Nanobody designs against the sulfurtransferase TusA

The target is the sulfurtransferase TusA from Alphaproteobacteria: MNCDKYYYRVIDLSGLRCPIPVLRLKKELNTEKSGSIIKVFTTDPATLKDFEIFCNKTGDIIIKSFKESDKFVFIIRKKDKL

The starting nanobody, numbered sequentially rather than by an antibody scheme: DVQLVESGGGLVNPGGSLRLSCAASGRTISDDAMGWFRQAPGKEREFVVAISFSGGTSDAVSLEGRFTISRDNAKNTVYLQINSLRPEDTAVYYCASAGYGDSDSDDELGVFDYWGQGTLVTVSS

Folding the sequences together gives this model.
């Protein structure tokens, strides 16, 4: 019964240093439809604060963030309106 | 309508210091991610130092900490402090910014929205 029913677009930003990961997130979210969900991997700890500040400003929603092994993982929903 | 204008370049002796300025108009850059890049003759443009949305900074490790970014929000300006100048630091230095909003930038570095036209730093040999 261990089933992931959501198929996320996965964006791997591992190995990138600030501010590149958050600027890449910005570009990737530009192409996402309203309400779409993406999964993002990073390794730079600065992304914890950078992503939070960015998403709070833009209205995109970090649904979930956590550390898995040596990576940070973010599940992010593109804001719903234009 | 958005402009980034670098200034402060010039001829300088090895071992010297120099501060470059990047003044922005048409947009407030206090909340932007900002970066400094450089391009030496015959080379590709390379990363020097940046400051992120959170205020955290990172620099190119090969530059040995000789380059420091700072910003003055009251003047809508960022600075690049260059210490212990070497002849290999001779290059055109560019300022770049990225804000929160969508952008039509097609820049090959892919992530910054606006670029200045550069200021030349020449370190005598």
């Amino acid at each position: 019964m261990n089933c992931d029913k959501y198929y996320y677009r996965v964006i791997d930003l591992s190995g990138l240093r600030c501010p590149i990961p958050v600027l890449r997130l910005k570009k990737e979210l530009n192409t996402e439809k309203s309400g779409s969900i993406i999964k993002v991997f990073t390794t730079d700890p600065a992304t914890l604060k950078d992503f939070e500040i960015f998403c709070n400003k833009t209205g995109d929603i970090i649904i979930k963030s956590f550390k898995e092994s040596d990576k940070f993982v973010f599940i992010i929903r593109k804001k719903d309106k234009l | 309508d958005v402009q980034l204008v670098e200034s402060g370049g010039g001829l300088v002796n090895p071992g010297g210091s120099l501060r470059l300025s990047c003044a922005a108009s048409g947009r407030t850059i206090s909340d932007d991610a900002m970066g400094w890049f450089r391009q030496a003759p015959g080379k590709e443009r390379e990363f020097v130092v940046a400051i992120s949305f959170s205020g955290g900074t990172s620099d190119a490790v090969s530059l040995e900490g000789r380059f420091t970014i700072s910003r003055d929000n009251a003047k809508n300006t960022v600075y690049l402090q260059i210490n212990s100048l070497r002849p290999e630091d001779t290059a055109v230095y560019y300022c770049a910014s990225a804000g929160y909003g969508d952008s039509d930038s097609d820049d090959e570095l892919g992530v910054f929205d606006y670029w200045g036209q550069g200021t030349l730093v020449t370190v005598s040999s």

All structures and effects on binding described here are computed predictions, not measurements.

Compared with the starting design, Phe53Val is predicted to bind worse. The original ring, in the binder's CDR2 loop, rests against target Val22, Leu23 and Phe54. The variant cannot be placed reliably on the target, so its contacts are unknown, but valine is probably too short to cover this hydrophobic patch.

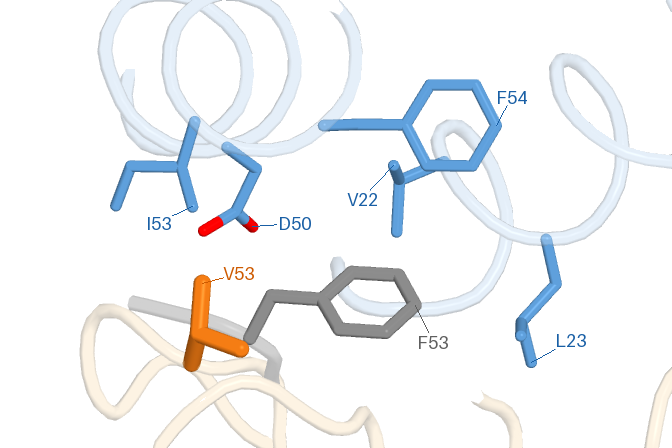
Phe53Val near target Val22, Leu23, Asp50, Ile53 and Phe54, with the old side chain gray, the new one orange and target residues blue. Throughout, dashed lines are the polar contacts of just the one model drawn; a bond that most other predictions lack is treated as absent in the text.

The next design carries Ser52Leu and is modelled as a looser binder than the starting design. This CDR2 serine lies against target Cys18 and Pro19 and hydrogen-bonds to target Asp50. No dependable binding arrangement emerges with leucine, which lacks the hydroxyl and may be too bulky for the space.

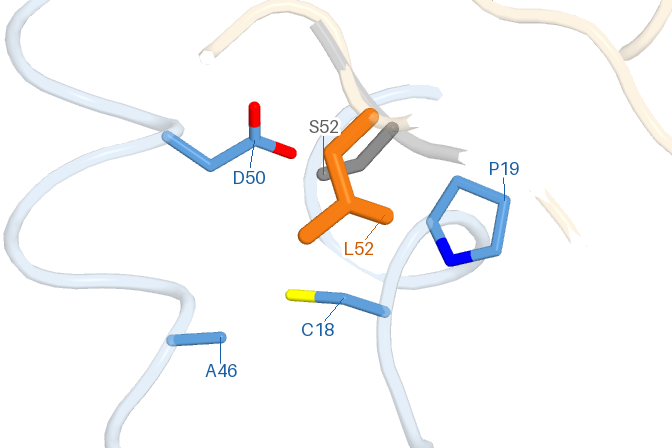
Ser52Leu beside target Cys18, Pro19, Ala46 and Asp50.

For Ser54Phe, the predicted result is a loss of binding relative to the starting design. Binder Ser54, also in CDR2, touches target Lys49 and hydrogen-bonds to target Asp50 through both backbone and side chain. The variant's placement is uncertain, but a large nonpolar ring is plausibly a poor neighbor for these charged residues.

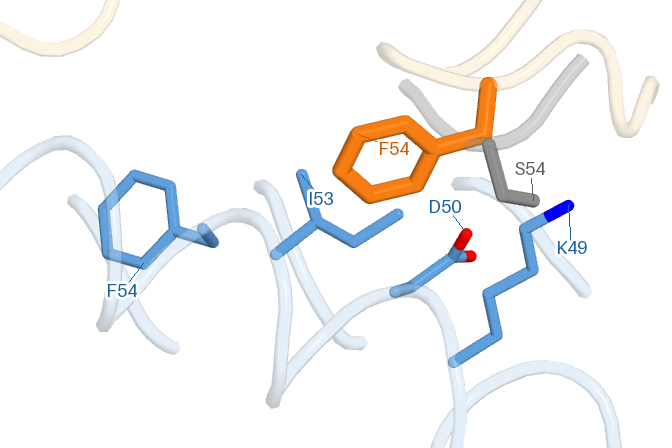
Ser54Phe with target Lys49, Asp50, Ile53 and Phe54.

After Ser103Gln, the binder is expected to bind about as before, and the change is not kept. The serine, in CDR3, only grazes target Asn30, and glutamine finds no lasting partner, so little is lost or gained.

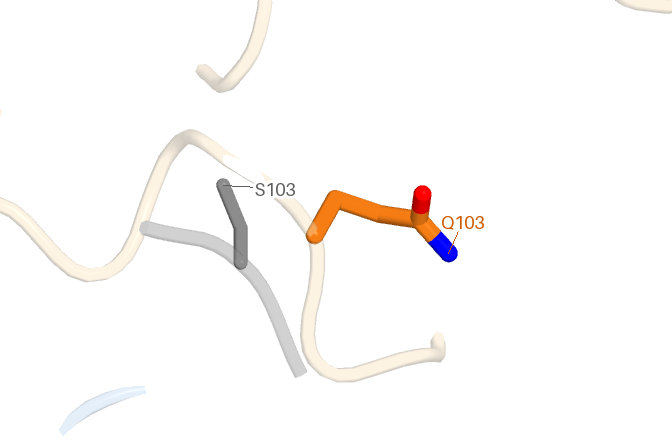
Ser103Gln, with no target residue close enough to be drawn.

Against the starting design, Ser52Val is predicted to bind worse. As with leucine, no reliable complex is obtained. Even a modest branched side chain may crowd target Cys18 and Pro19, and it offers target Asp50 nothing in place of the serine's hydrogen bond.

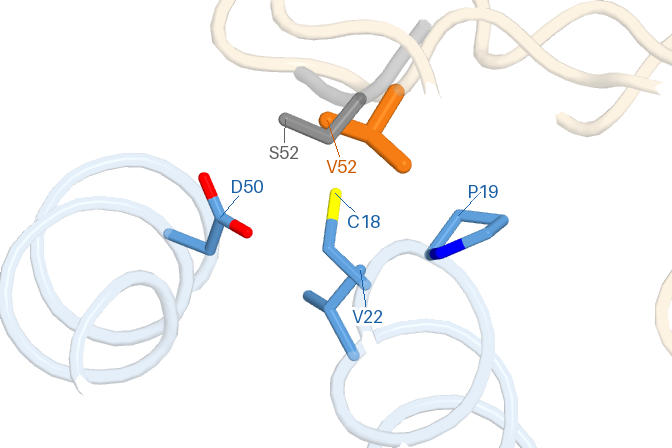
Ser52Val near target Cys18, Pro19, Val22 and Asp50.

The design with Ser58Thr/Ala98Met/Ser103Val is a tighter predicted binder than the starting design and becomes the best design so far. In CDR2, Ser58 touches target Cys18 and hydrogen-bonds to its backbone, whereas threonine bonds to the backbones of both Arg17 and Cys18 and contacts target Ile20. In CDR3, Ala98 reaches only target Leu23, while the longer methionine also meets Lys26 and Phe54 and makes a backbone hydrogen bond to Lys26. Binder Val103 settles against target Lys26 and Asn30, with a backbone hydrogen bond to the latter.

Elsewhere, binder Phe53 gains contact with target Asp50 and Ile53, and binder Ala33 draws away from target Pro19 and Leu23. Fuller packing may explain the gain, but no single change can be credited.

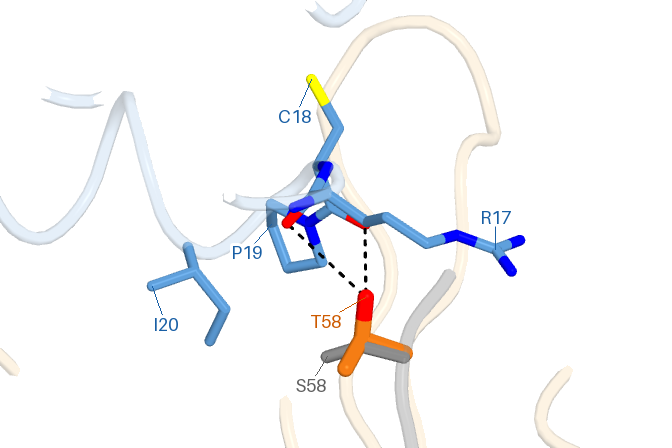
Ser58Thr with target Arg17, Cys18, Pro19 and Ile20, the old binder superimposed on the new pose.

For Ala33Leu, predicted binding is on a par with the best design so far, which is retained. The CDR1 alanine hardly reaches target Leu23, while leucine contacts Pro19, Val22 and Leu23. However, binder Met98 and Val103 lose their backbone hydrogen bonds to the target, which may cancel the benefit of the added packing.

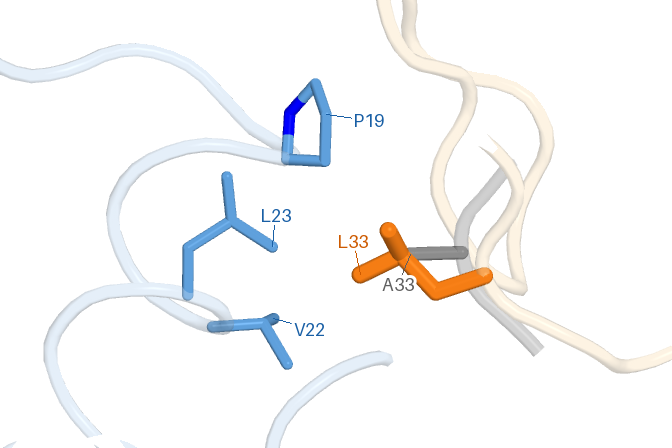
Ala33Leu beside target Pro19, Val22 and Leu23.

After Met98Leu/Val103Pro/Asp113Glu, the binder is predicted to bind more loosely than the best design so far. Leu98 preserves the methionine's contacts. Pro103 stays against target Lys26 and Asn30 but loses the backbone hydrogen bond, consistent with proline having no amide hydrogen to donate. Binder Asp113, in CDR3, forms a salt bridge with target Lys26, which the longer glutamate only brushes. New salt bridges from binder Asp102 to target Lys78 and Lys81, and from binder Glu108 to target Lys27, apparently do not compensate. The loss cannot be assigned to one change.

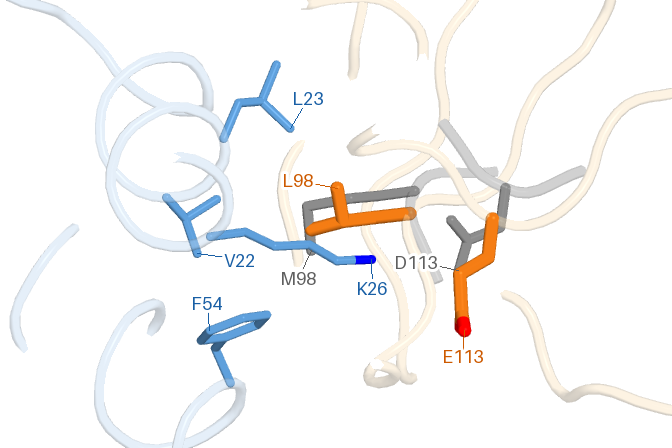
Met98Leu and Asp113Glu with target Val22, Leu23, Lys26 and Phe54.

Relative to the best design so far, Thr58Asn is computed to bind worse. Asparagine only skims target residues Arg17 to Ile20, giving up the threonine's hydrogen bonds and packing, and binder Met98 loses its backbone bond to target Lys26. Polarity alone seems insufficient here, and the position of the hydroxyl probably matters.

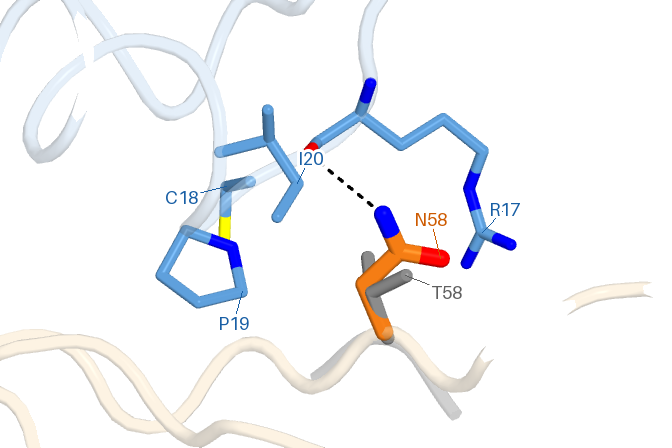
Thr58Asn beside target Arg17, Cys18, Pro19 and Ile20.

With Ser52Gly, the nanobody is modelled as a tighter binder than the best design so far, and the change is carried forward. The serine's contact with target Pro19 and hydrogen bond to Asp50 give way to a faint touch on Cys18 and Pro19. Binder Ser54 also loses its contact with target Lys49 and its backbone bond to Asp50. These losses do not explain the gain. Together with the leucine and valine designs, the result suggests that small size or backbone freedom matters more at position 52 than the hydrogen bond.

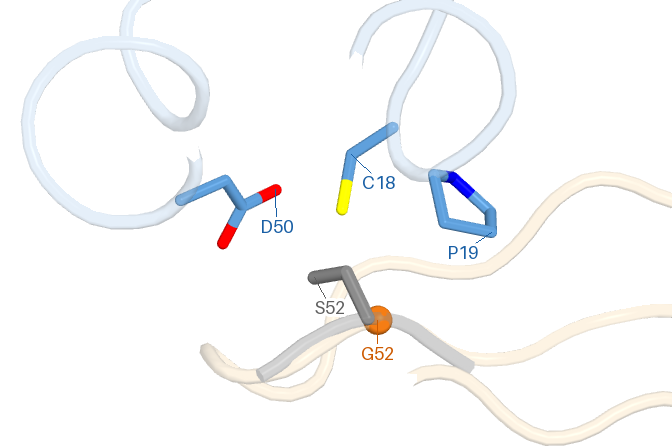
Ser52Gly near target Cys18, Pro19 and Asp50.

For Gly52Asp/Phe53Pro/Phe112Leu, the prediction is a large loss relative to the best design so far. No trustworthy complex is obtained. Aspartate would bring bulk and negative charge near target Asp50, proline removes the ring that covers target Asp50, Ile53 and Phe54, and leucine replaces a CDR3 ring resting on target Leu23. Any of these could contribute.

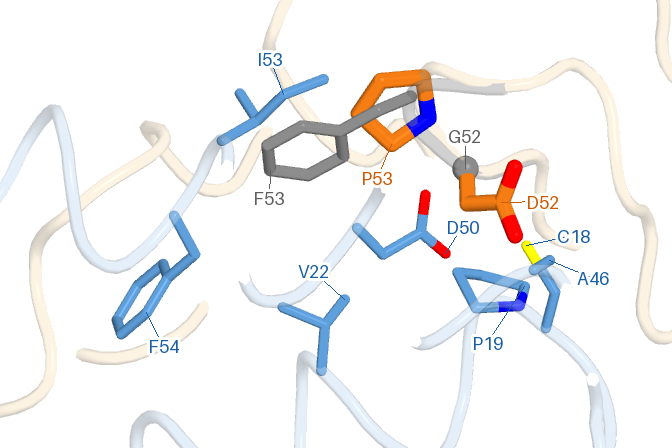
Phe53Pro and Gly52Asp with target Cys18, Pro19, Val22, Ala46, Asp50, Ile53 and Phe54, the variant superimposed on the earlier design's pose.

After Phe112Val, the binder is expected to bind far more loosely than the best design so far. Valine does not maintain the ring's contact with target Leu23, and binder Met98 loses its hold on target Lys26 and Phe54. Binder Ser54 regains its earlier contacts, to little apparent benefit. The phenylalanine may both cover Leu23 and support the shape of CDR3.

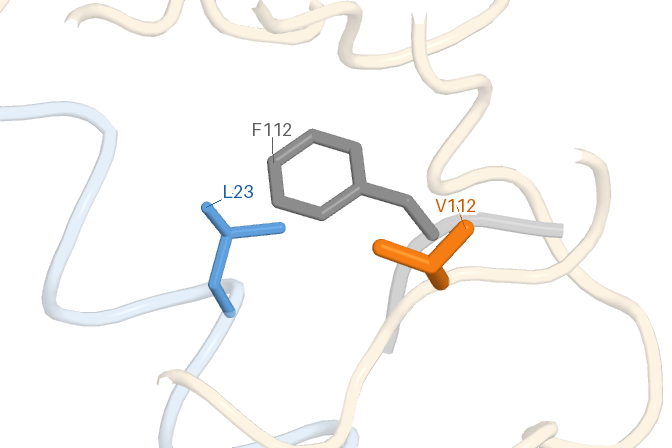
Phe112Val beside target Leu23.

Compared with the best design so far, Ala50Lys is predicted to bind much worse. The methyl group of this CDR2 alanine sits against target Pro19. The variant has no reliable placement, perhaps because a long, charged side chain cannot fit into a close nonpolar contact.

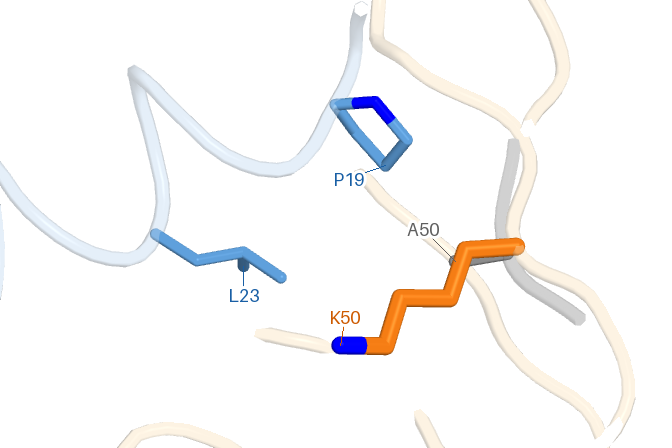
Ala50Lys near target Pro19 and Leu23.

The Gly52Ser/Met98Phe/Gly110Glu design is a far looser predicted binder than the best design so far. Its position on the target is unresolved. Serine reverses the favorable change at position 52, and a rigid ring may not fit where the flexible methionine lies among target Val22, Leu23, Lys26 and Phe54. Binder Gly110 has no persistent target contact, though replacing it could alter the conformation of CDR3. These effects cannot be separated.

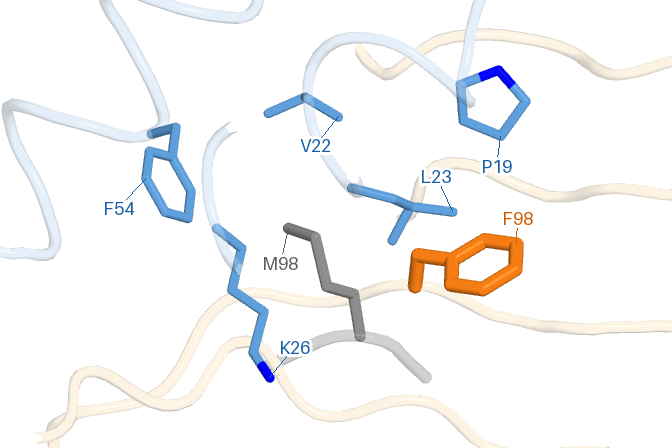
Met98Phe with target Pro19, Val22, Leu23, Lys26 and Phe54.

For Tyr100Phe, computed binding roughly matches the best design so far, and tyrosine stays. Either ring at this CDR3 position lies against target Phe54, Lys57 and Thr58, which suggests that the aromatic surface makes the contact and the hydroxyl adds little.

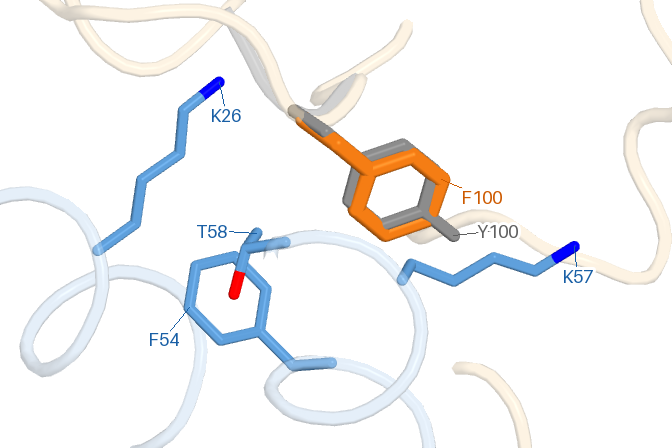
Tyr100Phe beside target Lys26, Phe54, Lys57 and Thr58.

After Val103Ala, the binder is predicted to bind about as before, and valine is kept. Alanine gives up the packing on target Lys26 and Asn30 and the backbone hydrogen bond, leaving a marginal touch on Asn30. Binder Asp106 loses a backbone bond to target Lys27, but binder Asp102 gains a salt bridge with target Lys78 and binder Val111 reaches target Lys26. The loop seems able to trade one set of contacts for another.

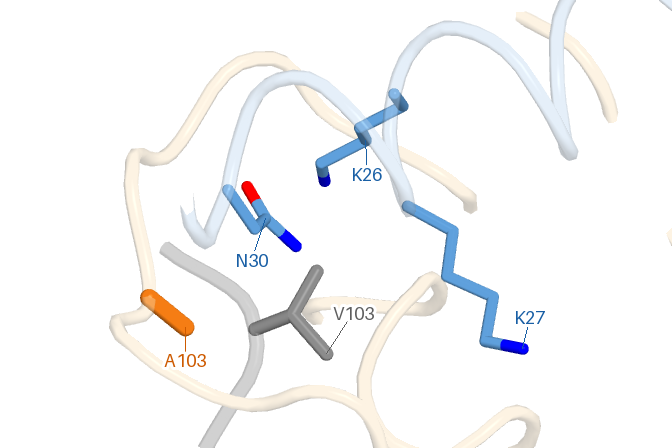
Val103Ala near target Lys26, Lys27 and Asn30.

Against the best design so far, Gly99Asp is predicted to bind much worse. This CDR3 position keeps its backbone hydrogen bond to target Lys26, but the acid forms no salt bridge with it. Binder Met98 loses its own backbone bond to Lys26, and binder Asp31 loses its packing on target Lys57. These shifts hardly account for so large a loss, and the loop may depend on glycine's small size or flexibility.

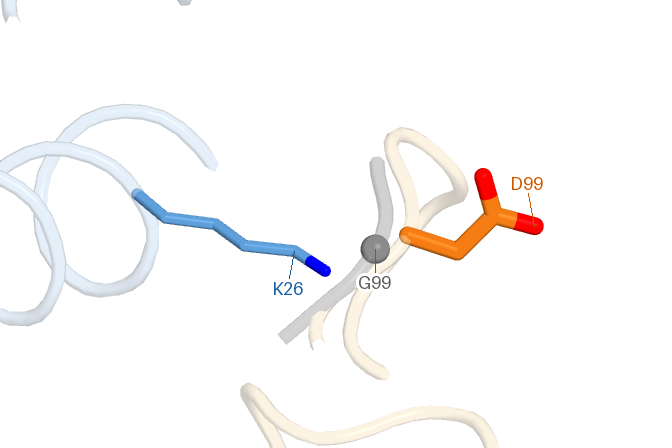
Gly99Asp beside target Lys26.

The Thr58Ile design is modelled as a looser binder than the best design so far. Isoleucine contacts target Pro19 and Ile20 but has no hydroxyl to bond with the backbone of Arg17 and Cys18. As with asparagine, the loss of these bonds is a likely cause, and nonpolar packing does not appear to replace them.

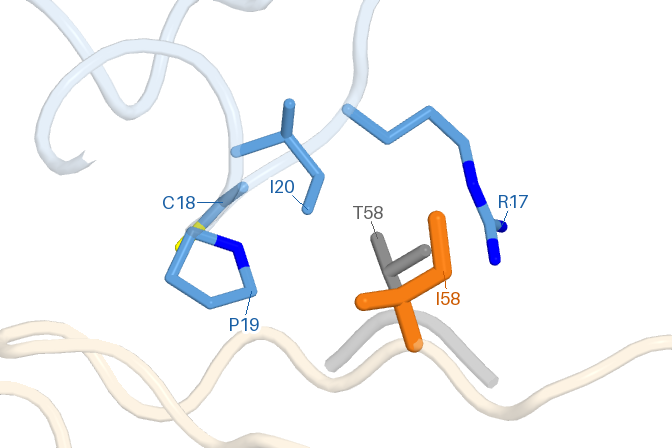
Thr58Ile with target Arg17, Cys18, Pro19 and Ile20.

For Gly101Ser, the predicted result is a gain over the best design so far, and the change is kept. The CDR3 glycine has only marginal contact with target Lys26, whereas serine makes a backbone hydrogen bond to target Asn30. Binder Asp102 gains a salt bridge with target Lys78, binder Asp104 meets target Thr31, and binder Ser105 takes over from Asp106 in bonding to target Lys27. Binder Val103 loses its packing on target Lys26 and Asn30. Because the serine's new bond uses its backbone, the benefit probably comes from repositioning the loop.

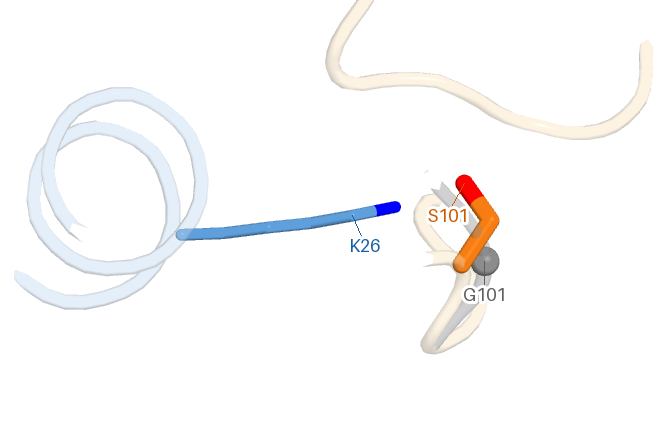
Gly101Ser near target Lys26.

The best design overall carries Ser52Gly/Ser58Thr/Ala98Met/Gly101Ser/Ser103Val. It has a confidently modelled interface and is predicted to bind far better than the starting design. Its sequence is: DVQLVESGGGLVNPGGSLRLSCAASGRTISDDAMGWFRQAPGKEREFVVAIGFSGGTTDAVSLEGRFTISRDNAKNTVYLQINSLRPEDTAVYYCASMGYSDVDSDDELGVFDYWGQGTLVTVSS

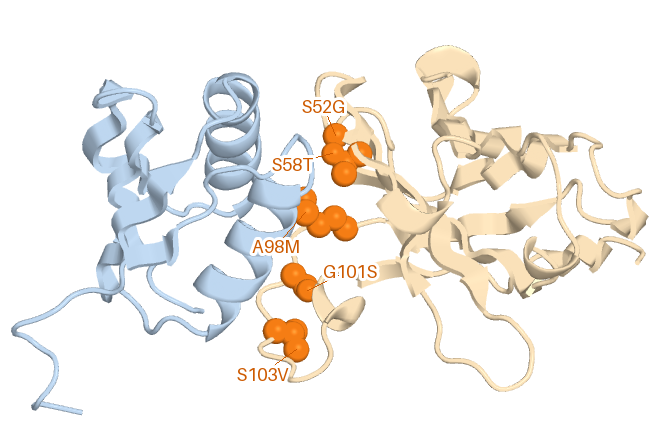
The final complex, with the target pale blue, the binder pale orange and side chains that differ from the start shown as orange spheres.

The predictions favor a binder that covers the hydrophobic helical surface around target Val22, Leu23 and Phe54. Phenylalanines at binder positions 53 and 112 supply this cover, together with methionine at 98 and either tyrosine or phenylalanine at 100. Near the target's Arg17 to Pro19 loop, the predictions favor small residues, with alanine at binder position 50 and glycine at 52, and a threonine at 58 whose hydroxyl can bond to the target backbone. Along CDR3, Gly99 and Ser101 suit a loop that makes backbone hydrogen bonds to target Lys26, Lys27 and Asn30. Binder Asp31 pairs with target Lys57, Asp102 with Lys78 and Lys79, and Asp113 with Lys26, though none of these aspartates is changed on its own.

Binder positions 33 and 103 appear more tolerant. The predictions disfavor added bulk at 50, 52 and 54, aspartate at 99, shrinking the rings at 53 and 112, and removing the hydroxyl at 58.